# Tuning a nanobody against a bacterial four-helix bundle

The target, a bacterial four-helix bundle protein: MDLVEMVYRLTEELPASERWGLTSQMRKAAVSVPSNIAEGYGRKATGEYRHHLSIGRASLLELETQVILSQRLGYFRQGEVDAVLNQVQDISKMLSSLVSKLR

The starting binder, a 116-residue nanobody: QVQLQESGGGLVQPGGSLRLSCAASGDISSIDGVGWYRQSPGKQRELVATIFDGGFTLHVYSVKGRFTISRENAKNAWYLQMNSLKPEDTGVYYCHAKTYDIRESWGQGTQVTVSS

A model of the two together, with the target as the first chain:
Amino acid sequence: MDLVEMVYRLTEELPASERWGLTSQMRKAAVSVPSNIAEGYGRKATGEYRHHLSIGRASLLELETQVILSQRLGYFRQGEVDAVLNQVQDISKMLSSLVSKLR
Amino acid sequence: QVQLQESGGGLVQPGGSLRLSCAASGDISSIDGVGWYRQSPGKQRELVATIFDGGFTLHVYSVKGRFTISRENAKNAWYLQMNSLKPEDTGVYYCHAKTYDIRESWGQGTQVTVSS
């Protein structure tokens, strides 16, 4: 299951009061990751590619923080947090490997 | 240099399936990613899906859940499995490879036609 699908499922557990707060923010961050990877991949210059990958990586860290914060606030009761955080780590390793191979 | 050859296109009815293949030759180890693009009549070529070295995949929203990009390492081949095909999927599908030094290679294209 990909990161975006996991985050959308996870955020369904957030209370309605967070619809325009954490739910919206976490979903935006999750979508930003693949969007920036795709945008960077389409660029014709290494610098532009690297720039978009850095934005994607920043969004990954934002999402990670929001997931951890939501867990500490007591919003998550099913343990799906581990699956999301594992996916975040896997994508982070892939992005680091990609960046190291550019140039 | 990387050279690419597509195959697997054809005529299919709505709801049907096709599997496109992309065979690569040349400097395969230099490839960062392989993608499939499509070009509908009168429109610009657009990304459909990409698979990166290391196995991470991306699919555009309009094909997510219906199309799956994959790689077979032993054959230096990439595939696009296309299920639940719709008339709007009609177009020429191109295999595209991009190297780590930002060089691009394109296949010649394979026609996919979805009509009753």

The site is a helical surface that includes the target's Ile37, Tyr41, Tyr49, Met94 and Leu98, edged by loop residues such as Lys44 and Arg103. Numbering is sequential along each chain, with no antibody scheme. Nothing here is measured: every structure and outcome is a prediction.

## 1. F56Y

The binder's Phe56, in CDR2, rests against the target's Ile37, Ile91 and Met94. Does predicted binding get worse or better with F56Y?

Result: Better, most likely. Tyr56 keeps the same hydrophobic partners, so the contacts don't explain the gain. The substitution carries forward.

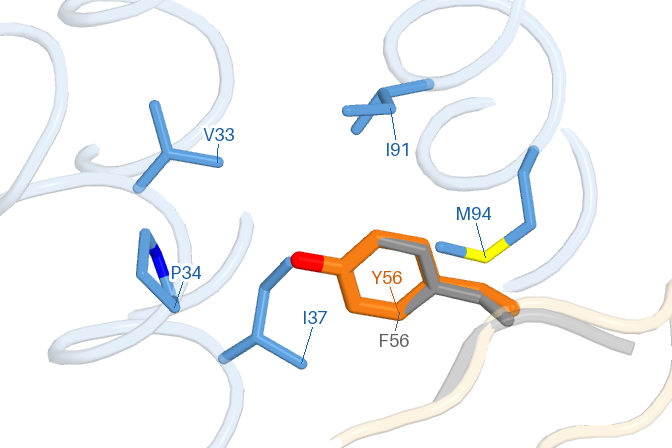
F56Y near the target's Ile37, Ile91 and Met94, with the old side chain gray, the new one orange and target residues blue. The close-ups each come from a single predicted structure, whose polar contacts are dashed; the discussion ignores those that don't recur across predictions.

## 2. D32R

In CDR1, Asp32 touches the target's Tyr41 and hydrogen-bonds to Tyr49. If we swap in D32R, does the modelled hold change?

Result: Yes, it weakens sharply, and the binder cannot be placed reliably. Arginine may be too long to fit beside these tyrosines.

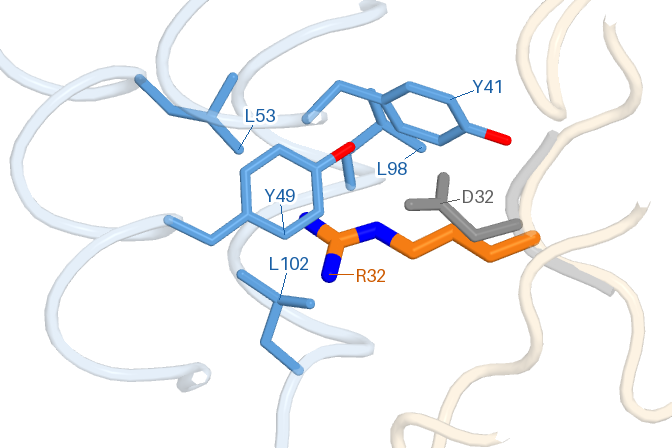
D32R overlaid on the earlier pose, near the target's Tyr41 and Tyr49.

## 3. D32G

Glycine removes the side chain with which Asp32 meets those same tyrosines. Does D32G improve predicted binding?

Result: Yes, greatly. Gly32 makes no lasting target contact, but the binder rearranges around the target's Tyr41. Gly35 and His96 gain backbone hydrogen bonds to it and Tyr37 comes into contact, while Gly33 loses its bond. Less bulk and more flexibility probably let the loop settle. D32G joins F56Y.

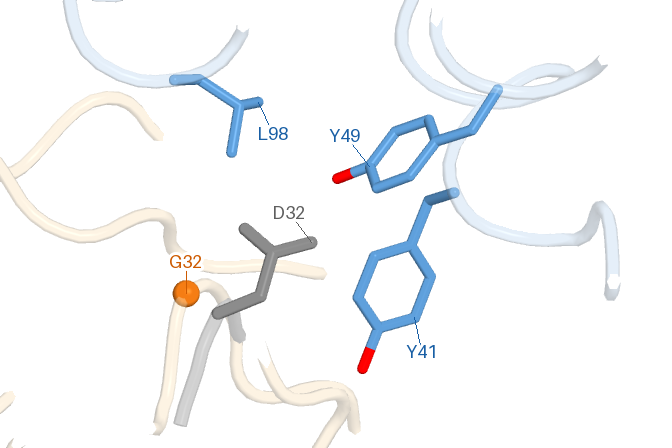
D32G near the target's Tyr41, Tyr49 and Leu98.

## 4. G35N

The binder's Gly35 now makes a backbone hydrogen bond to the target's Tyr41. Is G35N tolerated without loss of predicted affinity?

Result: No, the predicted loss is large, and no dependable complex emerges. An added side chain likely crowds Tyr41.

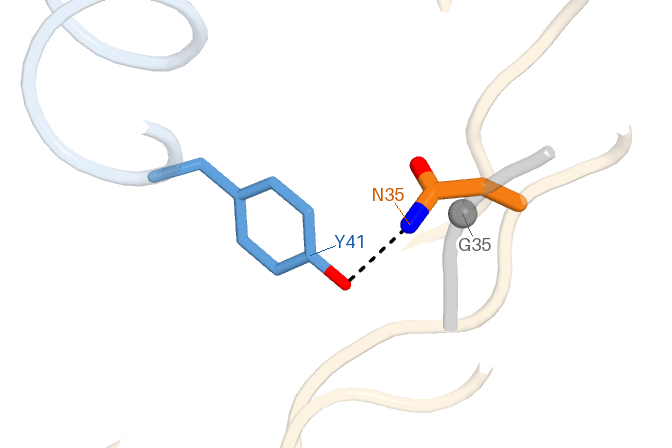
G35N beside the target's Tyr41.

## 5. E104W

Glu104, in CDR3, forms a salt bridge with the target's Lys44. Should we prioritize E104W when choosing binders to make?

Result: No, predicted binding falls steeply and the binder's placement becomes uncertain. Tryptophan removes the charge pairing and adds bulk; either could be responsible.

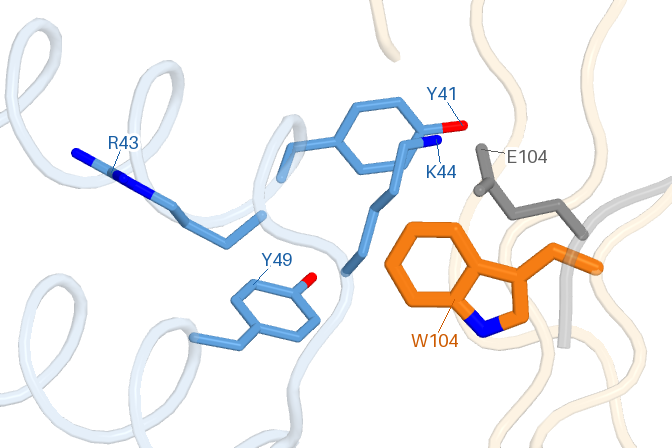
E104W overlaid on the earlier pose, near the target's Arg43 and Lys44.

## 6. G33D

The binder's Gly33 only grazes the target's Tyr41. Is complex formation predicted to be favoured or disfavoured by G33D?

Result: Strongly disfavoured, with no trustworthy binding arrangement. Even a lightly touching glycine can matter, perhaps because it leaves room or lets the backbone bend.

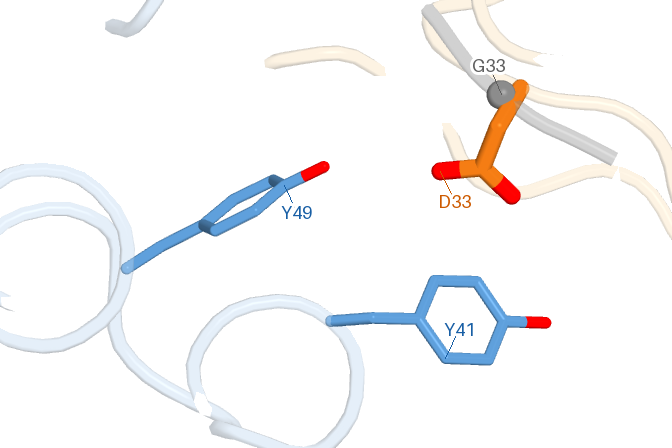
G33D near the target's Tyr41 and Tyr49.

## 7. T50L

Thr50, in CDR2, lies against the target's Tyr41. Does T50L make predicted binding worse or better?

Result: Better, most likely. Leu50 keeps Tyr41 and also reaches Ala38, plausibly filling a hydrophobic gap. The backbone hydrogen bond to Tyr41 shifts from Gly35 back to Gly33. In CDR3, Glu104 nestles against the target's Lys44, while Asp101 slips away from Arg103. The best design so far becomes D32G+T50L+F56Y.

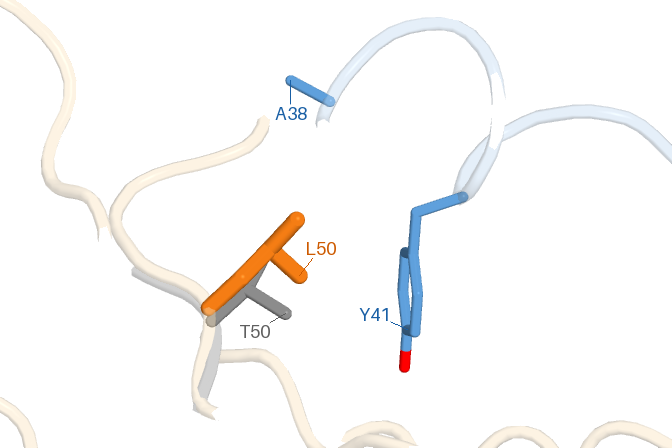
T50L beside the target's Ala38 and Tyr41.

## 8. L50Y

Leu50 spans the target's Ala38 and Tyr41. If we swap in L50Y, does the modelled binder hold on differently?

Result: Yes, far less well, and its position is left in doubt. A space that suits leucine seems too tight for a rigid tyrosine ring.

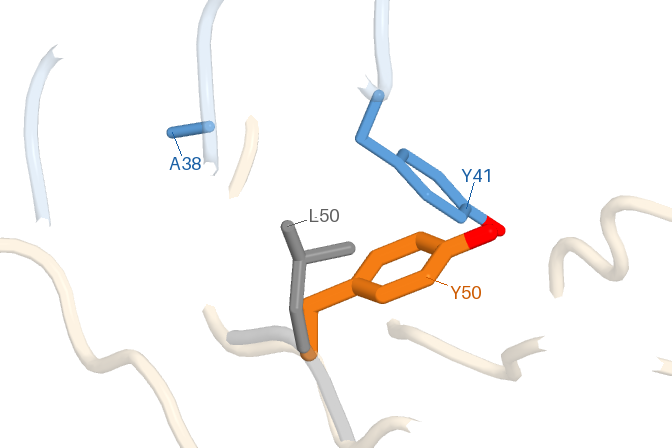
L50Y overlaid on the earlier pose, beside the target's Ala38 and Tyr41.

## 9. Y100R

Tyr100, in CDR3, covers the target's Leu98, Lys101 and Leu102 and shares a backbone-to-backbone hydrogen bond with Arg103. Is Y100R an improvement in predicted binding?

Result: No, a regression. Arg100 retains only Lys101, and Glu104 sits less snugly against Lys44. Giving up the ring's hydrophobic contacts probably hurts, and a positive charge is an awkward neighbour for Lys101.

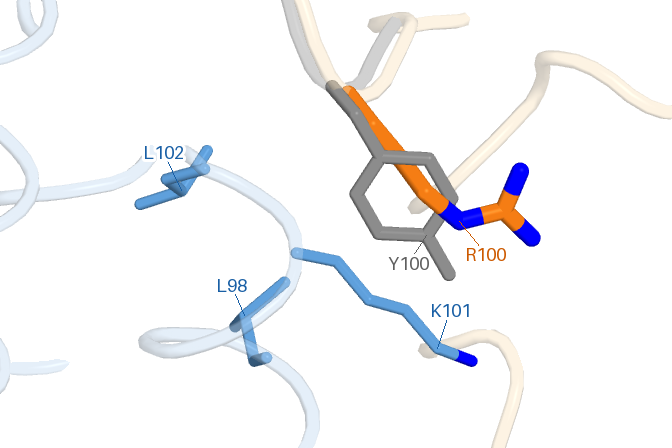
Y100R near the target's Leu98, Lys101 and Leu102.

## 10. K98A

The binder's Lys98 hydrogen-bonds to the backbone of the target's Tyr41 and Arg43, and leans on Tyr41 and Tyr49. Does predicted affinity survive K98A?

Result: No, it is predicted to drop heavily. Ala98 merely touches Tyr41, and Glu104 loosens against Lys44, although Gly35 regains its bond to Tyr41. Lysine's long chain and terminal amine appear to make an anchor that alanine cannot supply.

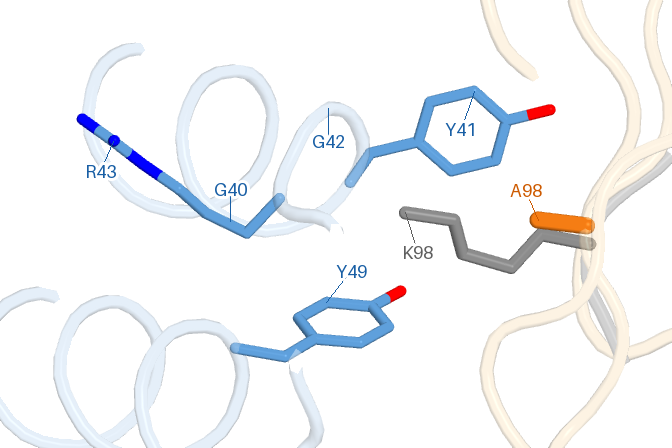
K98A near the target's Tyr41, Arg43 and Tyr49.

## 11. Y56I

Tyr56 sits on the target's Ile37, Ile91 and Met94. Does Y56I deserve priority?

Result: No, predicted binding falls. Ile56 reaches only Met94, which the binder's Phe52 no longer touches. Being hydrophobic seems insufficient here, since both aromatic residues cover a patch that isoleucine cannot.

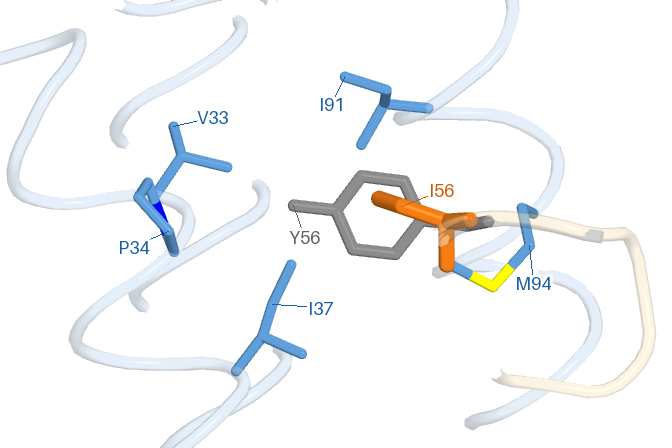
Y56I near the target's Ile37, Ile91 and Met94.

## 12. D101E

The binder's Asp101 just brushes the target's Arg103. Does D101E favour or disfavour the modelled complex?

Result: Neither; the prediction is about the same. The longer Glu101 does lie against Arg103, but forms no salt bridge, and this edge contact apparently adds little. Asp101 stays.

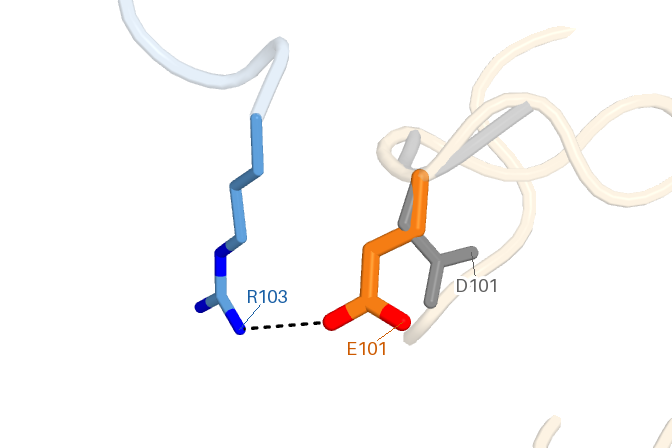
D101E beside the target's Arg103.

## 13. Y100V

Tyr100 has its ring against the target's Leu98, Lys101 and Leu102, and its backbone bonded to Arg103. Is predicted binding worse or better with Y100V?

Result: Worse, most likely. Val100 keeps the hydrogen bond and touches Lys101 and Arg103, but misses both leucines. The backbone bond alone evidently cannot make up for the ring.

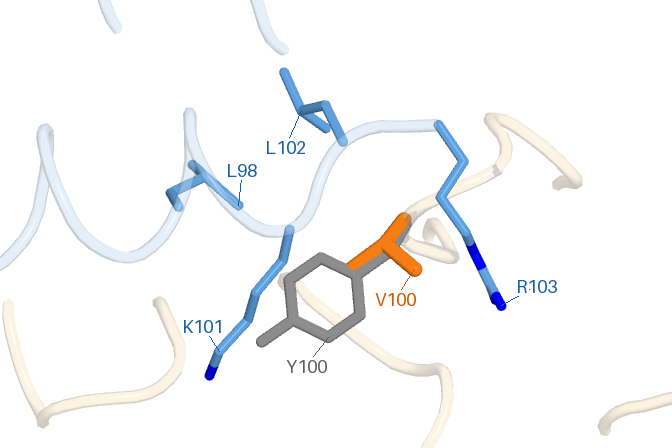
Y100V near the target's Leu98, Lys101, Leu102 and Arg103.

## 14. Y100P

Proline would replace that same ring and constrain the backbone that meets the target's Arg103. Does Y100P change the modelled hold?

Result: Yes, it weakens greatly. Pro100 touches Lys101 and Leu102 but loses Leu98 and the hydrogen bond, and Glu104 eases off Lys44. Proline has no backbone NH to donate and may also distort CDR3.

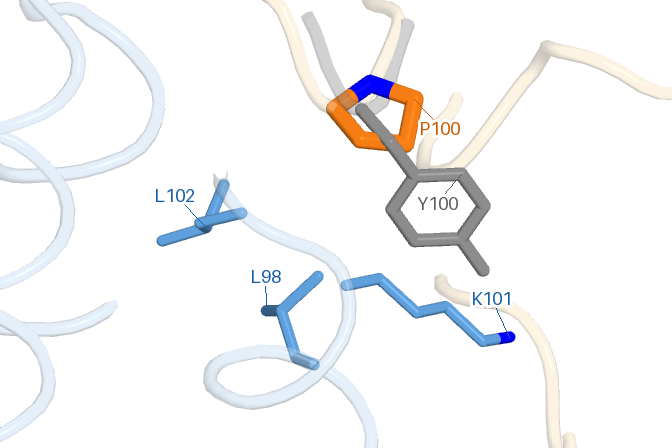
Y100P near the target's Leu98, Lys101 and Leu102.

## 15. G33L

In the best design so far, Gly33 hydrogen-bonds through its backbone to the target's Tyr41. Does G33L improve predicted binding?

Result: No, it is a large regression, with no reliable placement on the target. Both a charged and a hydrophobic replacement fare badly, suggesting that the position needs glycine's small size or flexibility.

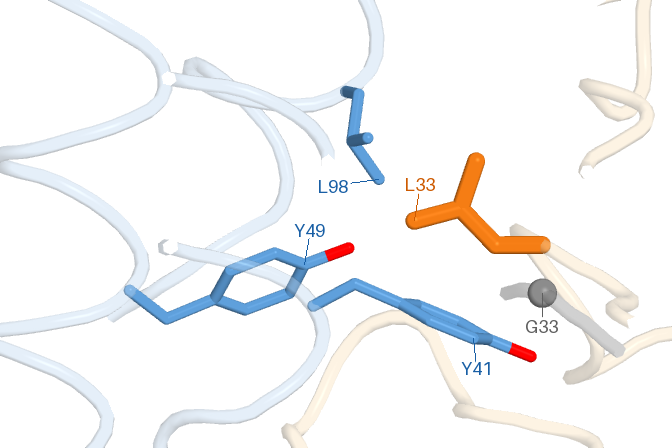
G33L near the target's Tyr41, Tyr49 and Leu98.

## 16. Y100F

Phenylalanine drops only the hydroxyl from Tyr100, the partner of the target's Leu98, Lys101, Leu102 and Arg103. Is Y100F tolerated?

Result: Yes, with predicted affinity about unchanged. Phe100 loses Leu102 but keeps Leu98, Lys101 and the backbone bond to Arg103. Every poorer variant here loses Leu98, so the ring's reach probably matters more than the hydroxyl. Tyr100 stays.

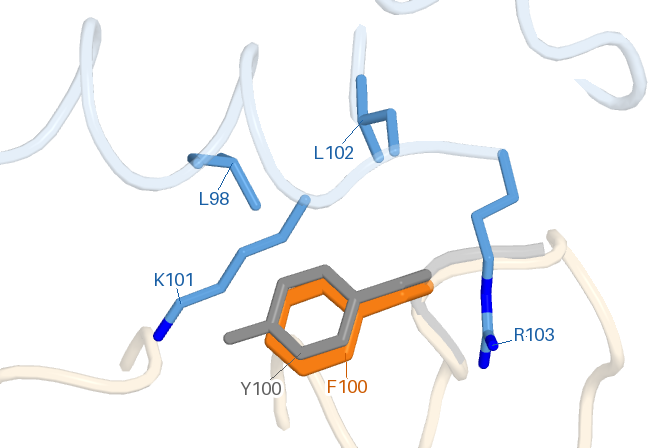
Y100F near the target's Leu98, Lys101, Leu102 and Arg103.

## What this target wants

The best design overall is D32G+T50L+F56Y: QVQLQESGGGLVQPGGSLRLSCAASGDISSIGGVGWYRQSPGKQRELVALIFDGGYTLHVYSVKGRFTISRENAKNAWYLQMNSLKPEDTGVYYCHAKTYDIRESWGQGTQVTVSS

Its interface is modelled with confidence, and it is predicted to bind far better than the starting nanobody.

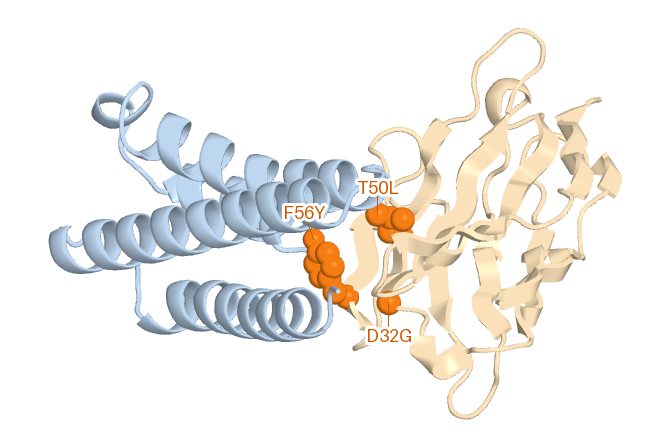
The final complex, with the target pale blue, the binder pale orange and the side chains that differ from the start as orange spheres.

The predictions favour a close fit around the target's Tyr41, which meets the binder's Gly33, Tyr37, Leu50, Phe52, His96 and Lys98. That fit does best with glycine at binder positions 32, 33 and 35, a medium-sized hydrophobic leucine at 50, and lysine at 98 to reach the target's backbone.

On either side, they favour aromatic rings: tyrosine at 56 over the target's Ile37, Ile91 and Met94, and tyrosine or phenylalanine at 100 against its Leu98 and Lys101. Glu104 is worth keeping opposite the target's Lys44, while binder position 101 accepts either acidic residue. The binder's Phe52, Leu58 and Ile102 add hydrophobic contacts, and its Asp53 and Lys64 add salt bridges, but none of these is tested by substitution.

The changes to avoid, going by these predictions, are side chains in place of the CDR1 glycines, tyrosine at 50, tryptophan at 104, a shortened Lys98, and the loss of either aromatic ring, especially to proline at 100.